# Substitutions in a nanobody against Gp172

Target, Gp172: MEENQIKLLLMNQRSEYLIGKVTELDEEPSILIEKCYEVTGEDTMIPFPKYSSQRDVFLTSENILSILDPTPKLLEIYNKL

Starting nanobody, numbered sequentially along its chain: EVQLVESGGGVVQPGGSLRLSCAASGFTLSDYAMYWYRQAAGIERELIASIYSNGILEYADSVKGRFTISRDNSENTMYLQMNSLRAEDTGLYYCVKLNLVIGPEVAVRPSYHWGQGTLVTVSS

The two are predicted to dock like this:
Amino acid sequence: MEENQIKLLLMNQRSEYLIGKVTELDEEPSILIEKCYEVTGEDTMIPFPKYSSQRDVFLTSENILSILDPTPKLLEIYNKL
Amino acid sequence: EVQLVESGGGVVQPGGSLRLSCAASGFTLSDYAMYWYRQAAGIERELIASIYSNGILEYADSVKGRFTISRDNSENTMYLQMNSLRAEDTGLYYCVKLNLVIGPEVAVRPSYHWGQGTLVTVSS
């Protein structure tokens, strides 16, 4: 399992923090996040997006403020899903 | 059945050292995040050290530089080496295992398994 591909996305002008396997692509939408969850606390997360069973989501780069490393606790939890 | 058995507590003078042990059974210790918590009388439990399955360590500022968390996978045992002990380190020390409660496609939340604790008293 390649844990250094698991990232925390801080969304532009939104409150959600997303965690998942992030791949950068050559053309827009240039961000694929797989097995996506929304982080709701220091140690809690819920499936993202709401109202869809889809967990692999394409995002445009303009909608992402920052791509960060999750805390060790969030990563530990995520990797057991 | 998961069991966590702490040992190594005792009475020690300020500036002294102790090594706490947490013997784990019912699971492979290195597959899970493990923690040391402590509780002094009249105070909420304090997370003081963490060791994650990937080997990353974290410490509370109150113990950083004085305490070292480690594990021995062949003995399925976690340790807390406590140096330069102070009176404020007195308390009941708990070994804690992270579990997950995963609902059917819903919120992922932690559950924790606690040991019974081992008492550390720092007194002259």

All structures and effects here are computed rather than measured, with each effect resting on how a model rates the predicted interface.

## CDR3 and CDR1 at the target's strand and helix

With the starting nanobody as the template, what does V108→L in CDR3 do?

Prediction: It is expected to hurt binding. V108 rests against target M45 and L81 and shares a backbone hydrogen bond with M45, a strand residue. The mutant cannot be placed reliably on the target, perhaps because the larger leucine crowds this pairing.

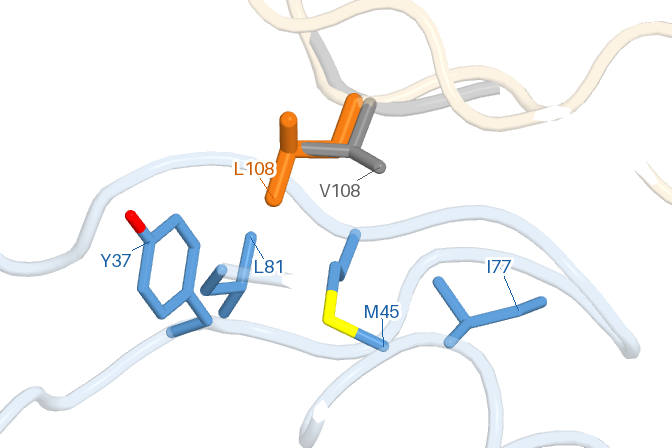
V108→L beside target Y37, M45, I77 and L81, with the old side chain gray, the new one orange and target residues blue. These views use one predicted model apiece and draw its polar contacts as dashes; some don't hold up in repeat predictions, and the text doesn't count them.

How does the CDR1 substitution D31→Y fare?

Prediction: Predicted affinity falls. D31 hydrogen-bonds to target K80 through its backbone, which tyrosine could also do in principle. The mutant yields no dependable complex, and the contacts do not explain why.

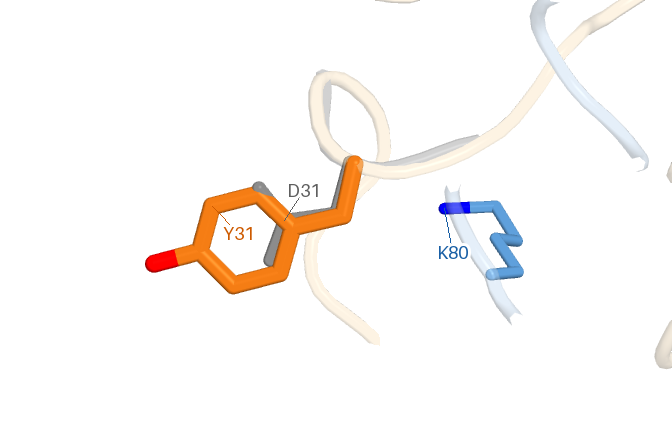
D31→Y laid onto the template's pose, near target K80.

What follows from shortening a CDR3 side chain with L100→V?

Prediction: Predicted binding is improved, and this mutant becomes the template. Valine keeps leucine's contacts with I77 and K80 on the target helix. Elsewhere, binder V106 gains contact with target P47 and binder V108 with target Y37, while binder E58 eases off target P72. The shorter side chain may let CDR3 settle closer.

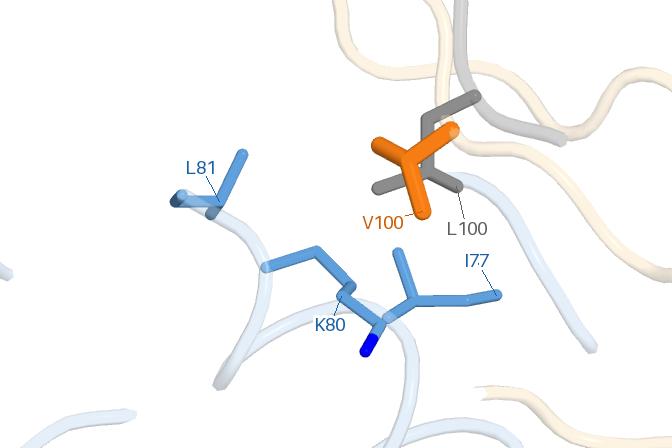
L100→V with target I77, K80 and L81.

What happens when Y112→F removes a hydroxyl from CDR3?

Prediction: The mutant is a poorer predicted binder. Y112 hydrogen-bonds to target D43, whereas phenylalanine makes no lasting contact with the target. The ring alone seems insufficient beside this acidic residue.

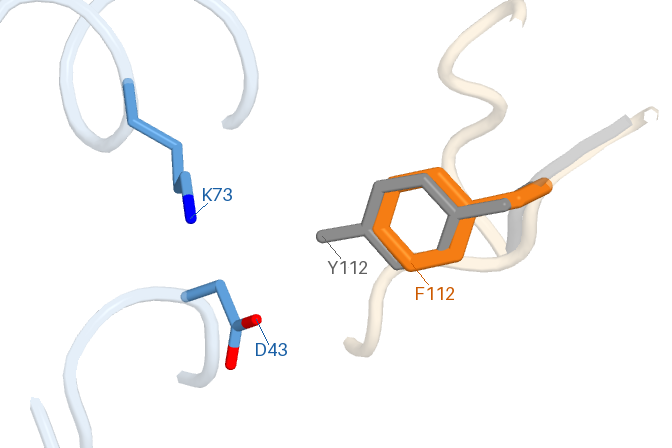
Y112→F with target D43 and K73.

How does the binder respond to E105→F, an aromatic in place of an acid?

Prediction: Predicted affinity falls steeply. E105 only grazes target P47, yet the mutant has no reliable binding position. So faint a contact cannot explain the drop, though a bulky nonpolar ring might alter the shape of CDR3.

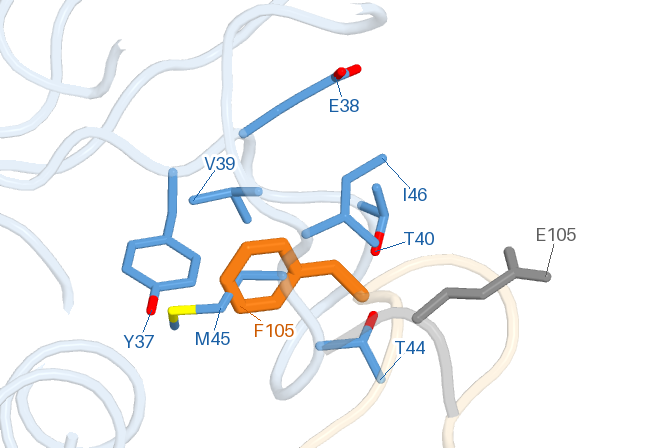
E105→F laid onto the template's pose, with target residues including Y37, T44, M45 and I46.

## CDR2 near target P72, CDR3 near target D43 and M45

What is the effect of E58→L in CDR2?

Prediction: It is predicted to diminish binding greatly. In the template, E58 just brushes target P72, and with leucine the arrangement of the complex becomes uncertain. The charge or polarity may matter, but the contacts offer no clear cause.

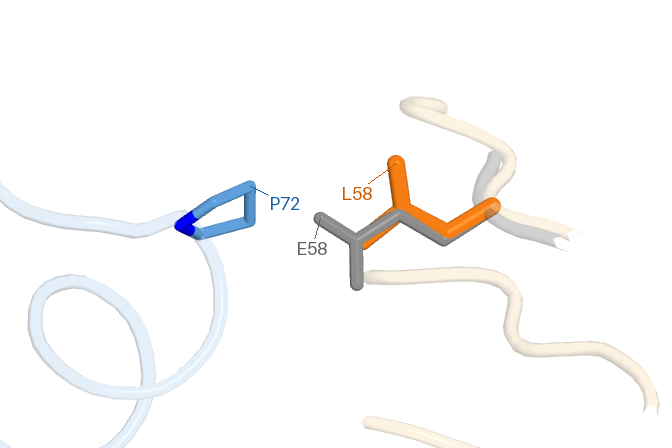
E58→L laid onto the template's pose, near target P72.

Does P110→Q in CDR3 change the picture?

Prediction: This is a much poorer predicted binder. P110 lies against target D43, while the mutant finds no convincing fit. A long polar side chain may be hard to accommodate so near the target.

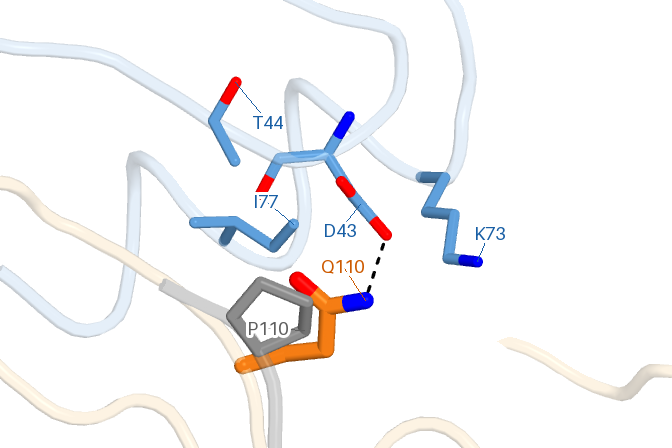
P110→Q with target D43, T44, K73 and I77.

What does Y52→E, which adds an acid to CDR2, do?

Prediction: Predicted binding is sharply reduced. Y52 leans on P72 and K73 of the target helix, and the mutant has no trustworthy placement. Glutamate could in principle pair with the lysine, but it probably cannot replace a broad ring against proline and the lysine's hydrocarbon stem.

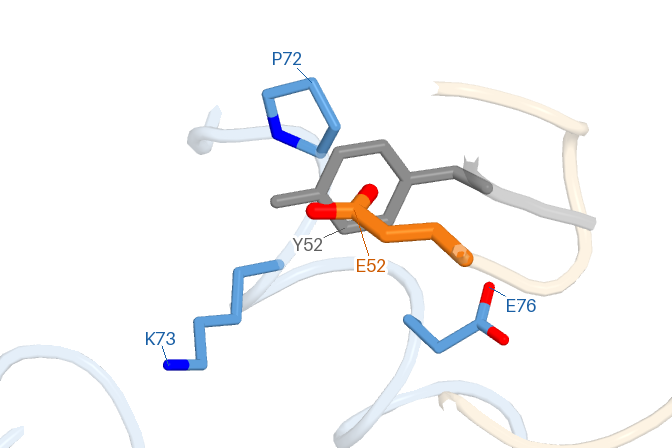
Y52→E with target P72, K73 and E76.

How does the binder take a small polar residue in V108→S?

Prediction: The substitution is expected to hurt. In this template, valine touches target Y37, M45 and L81 and pairs its backbone with M45. Serine holds none of these contacts steadily, suggesting that nonpolar packing helps keep this stretch of CDR3 in place.

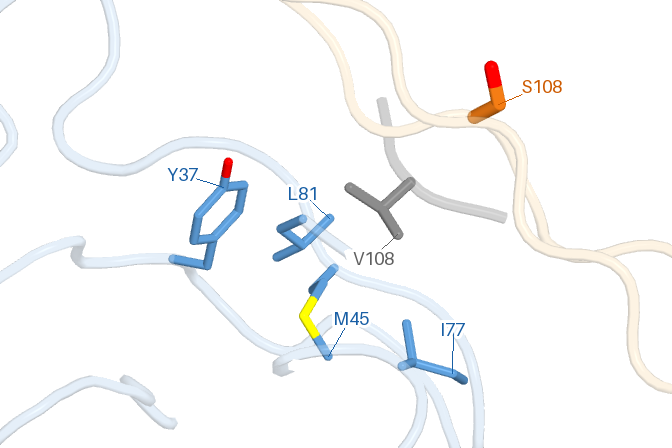
V108→S with target Y37, M45, I77 and L81.

What if CDR2 receives a small nonpolar residue through Y52→V?

Prediction: Predicted affinity falls a long way. Tyrosine covers target P72 and K73, but valine leaves the complex poorly defined. Taken with the glutamate mutant, this suggests a need for the ring's size and flat shape.

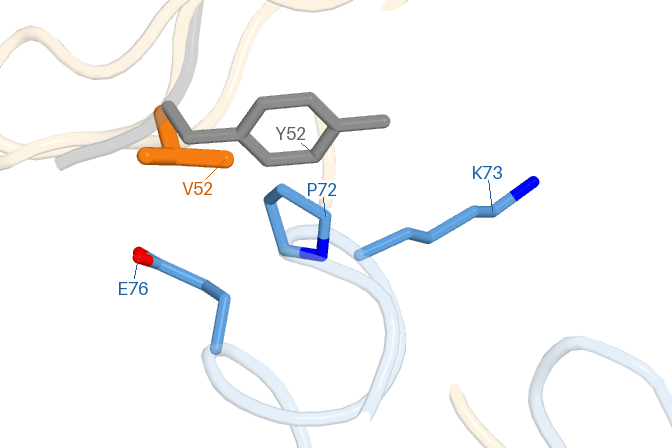
Y52→V with target P72, K73 and E76.

## CDR1 at target E76, CDR3 along the target strand

What comes of enlarging a CDR1 side chain with A33→Y?

Prediction: It is expected to hurt binding badly. A33 sits against target E76 and hydrogen-bonds to it through the backbone. No reliable complex emerges with tyrosine, plausibly because such a close approach leaves little room for a ring.

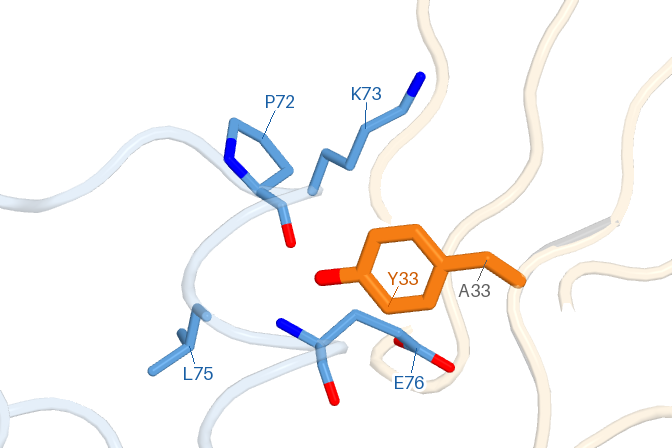
A33→Y laid onto the template's pose, with target P72, K73, L75 and E76.

How does P110→A in CDR3 compare with the template?

Prediction: It is predicted to boost binding, and it joins L100→V in the template. Alanine keeps the packing against target D43 and adds a backbone-to-backbone hydrogen bond with it. Binder L98 also meets target K73, while binder V108 loses target Y37. Unlike proline, alanine has a backbone NH to donate. So does glutamine, so small size probably matters too.

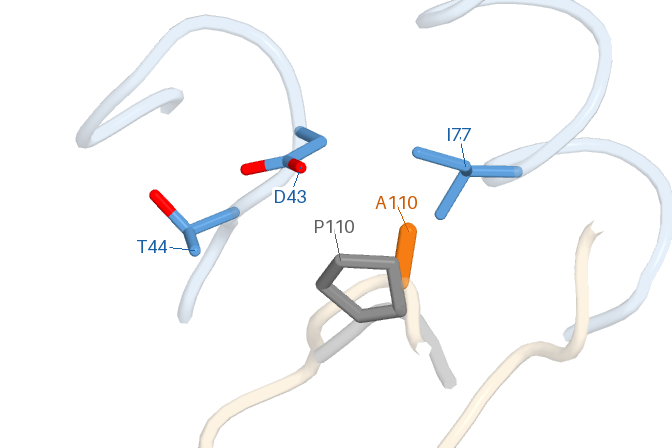
P110→A with target D43, T44 and I77.

What does A33→H do in CDR1 of this template?

Prediction: Predicted binding is greatly reduced. Alanine's packing and backbone bond with target E76 give way to an uncertain placement of the binder. As with tyrosine, a rigid ring seems too bulky here.

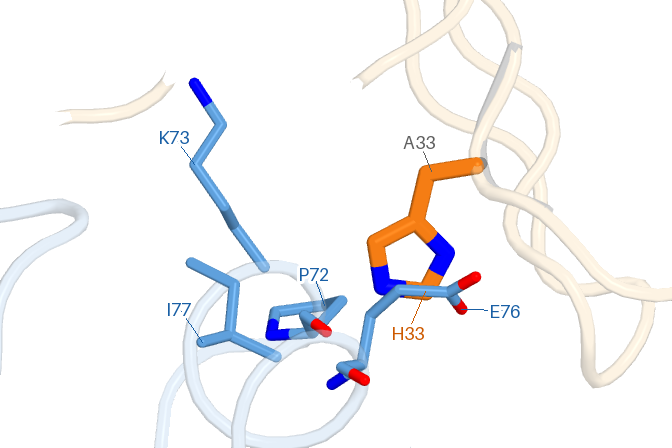
A33→H laid onto the template's pose, with target P72, K73, E76 and I77.

What difference does one extra carbon make in the binder's V108→I?

Prediction: Predicted affinity falls. Isoleucine preserves the backbone bond to target M45 and the packing with M45 and L81, and also reaches target Y37. Binder R109 gains target T44, while binder L98 loses target K73. These contacts do not readily explain the decline, and a wider reach need not mean a better fit.

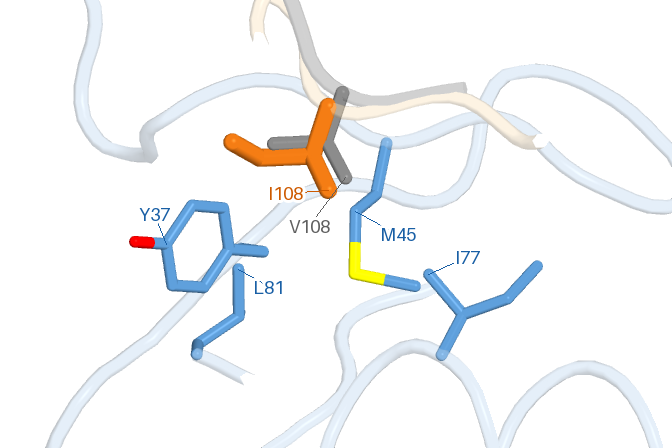
V108→I with target Y37, M45, I77 and L81.

How does CDR1 handle an aliphatic side chain in A33→L?

Prediction: The result is a poorer predicted binder. Leucine retains both the packing and the backbone bond with target E76. Binder I102 gains target L81, but binder I56 loses target P72. A flexible side chain may be easier to house than a ring while still nudging the binder along the helix.

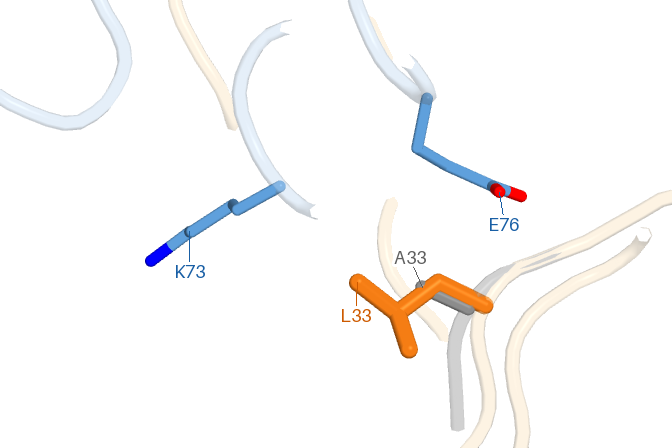
A33→L with target K73 and E76.

What is the outcome of R109→H in CDR3?

Prediction: Predicted binding is essentially unchanged, and the template keeps arginine. Both residues merely skim target D43 and T44, although binder Y35 picks up target K73 in the mutant. The side chain at 109 probably contributes little.

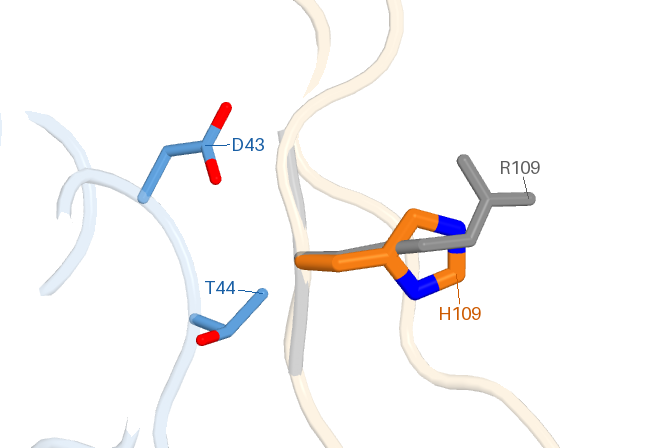
R109→H with target D43 and T44.

## CDR3 and the target's nonpolar residues

What happens when V100→F puts a binder ring beside the target helix?

Prediction: It is predicted to diminish binding. Valine contacts target I77 and K80, whereas phenylalanine shifts to K80 and L81. Binder L98 moves from target K73 to E76, and binder E58 and R109 gain target P72 and T44 respectively. Since valine also outranks leucine, a compact side chain seems to fit best by I77.

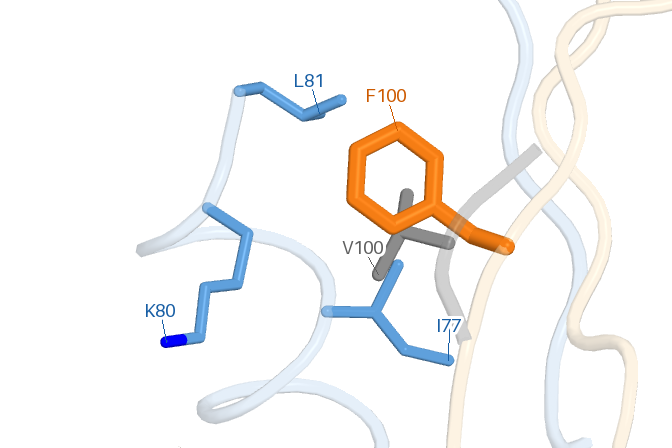
V100→F with target I77, K80 and L81.

What does removing a CDR3 side chain with V106→G do?

Prediction: Predicted affinity rises sharply, and the substitution enters the template. Valine presses against target P47, while glycine only brushes target Y37 and P47. Elsewhere, binder Y35, E58 and I102 gain contacts with target K73, P72 and L81 respectively. Glycine's small size and backbone freedom may let the whole binder seat better.

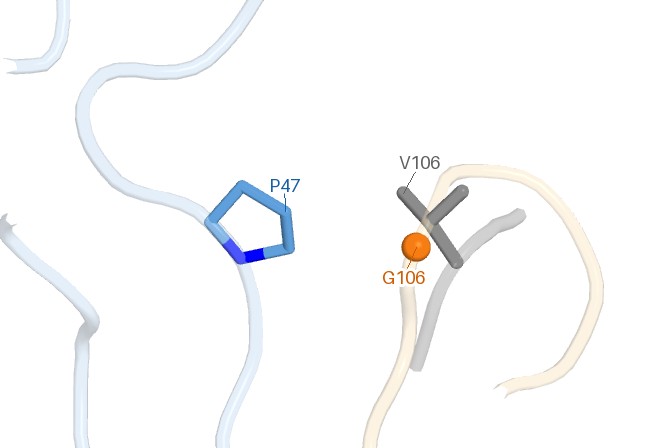
V106→G beside target P47.

With A110 and G106 now in the binder, how does V108→S fare?

Prediction: Predicted binding is reduced. Here valine contacts target Y37, M45 and L81. Serine keeps the M45 backbone bond and the L81 contact but gives up the packing with Y37 and M45, and binder E58 loses target P72. The backbone bond apparently cannot make up for the missing nonpolar surface.

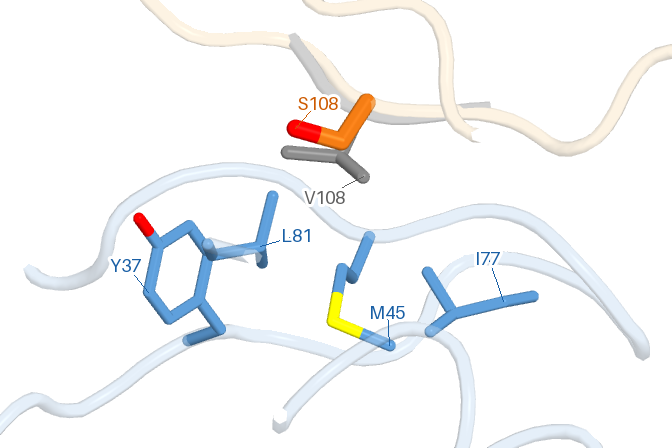
V108→S shown with target Y37, M45, I77 and L81.

## The whole interface

The best design carries L100→V, V106→G and P110→A. It is a far better predicted binder than the starting nanobody, and its interface is modelled with confidence.

Its sequence: EVQLVESGGGVVQPGGSLRLSCAASGFTLSDYAMYWYRQAAGIERELIASIYSNGILEYADSVKGRFTISRDNSENTMYLQMNSLRAEDTGLYYCVKLNVVIGPEGAVRASYHWGQGTLVTVSS

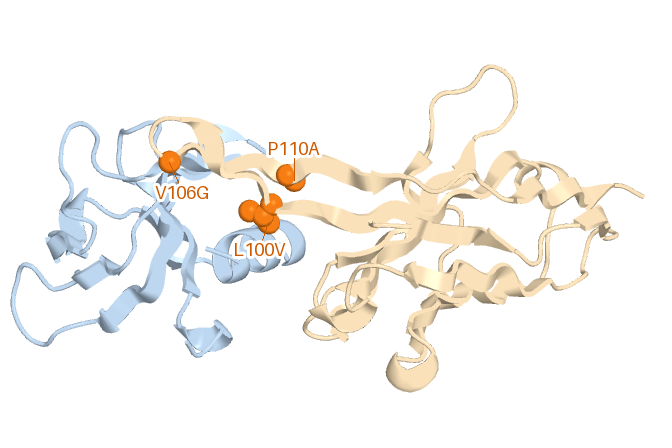
The whole final complex, with the target pale blue, the binder pale orange and the side chains that differ from the start as orange spheres.

Along the target helix, the predictions favor a binder with tyrosine at 52 against target P72 and K73, alanine at 33 against target E76, and a compact valine at 100 against target I77 and K80. Hydrogen bonds from binder S53 to target E76 and from the backbone of binder D31 to target K80 accompany this packing.

At the target strand and its adjoining loop, they favor backbone pairing of binder V108 with target M45 and of binder A110 with target D43. Valine suits 108 better than leucine, isoleucine or serine does. Glycine is preferred at binder position 106, and tyrosine at 112, where it hydrogen-bonds to target D43 and K73.

The predictions argue against added bulk at binder positions 33, 100 and 108, against proline or glutamine at 110, and against losing the ring at 52 or the hydroxyl at 112. They also favor keeping the binder's acidic D31, E58 and E105 over the more hydrophobic residues tried, even though these side chains make little contact with the target.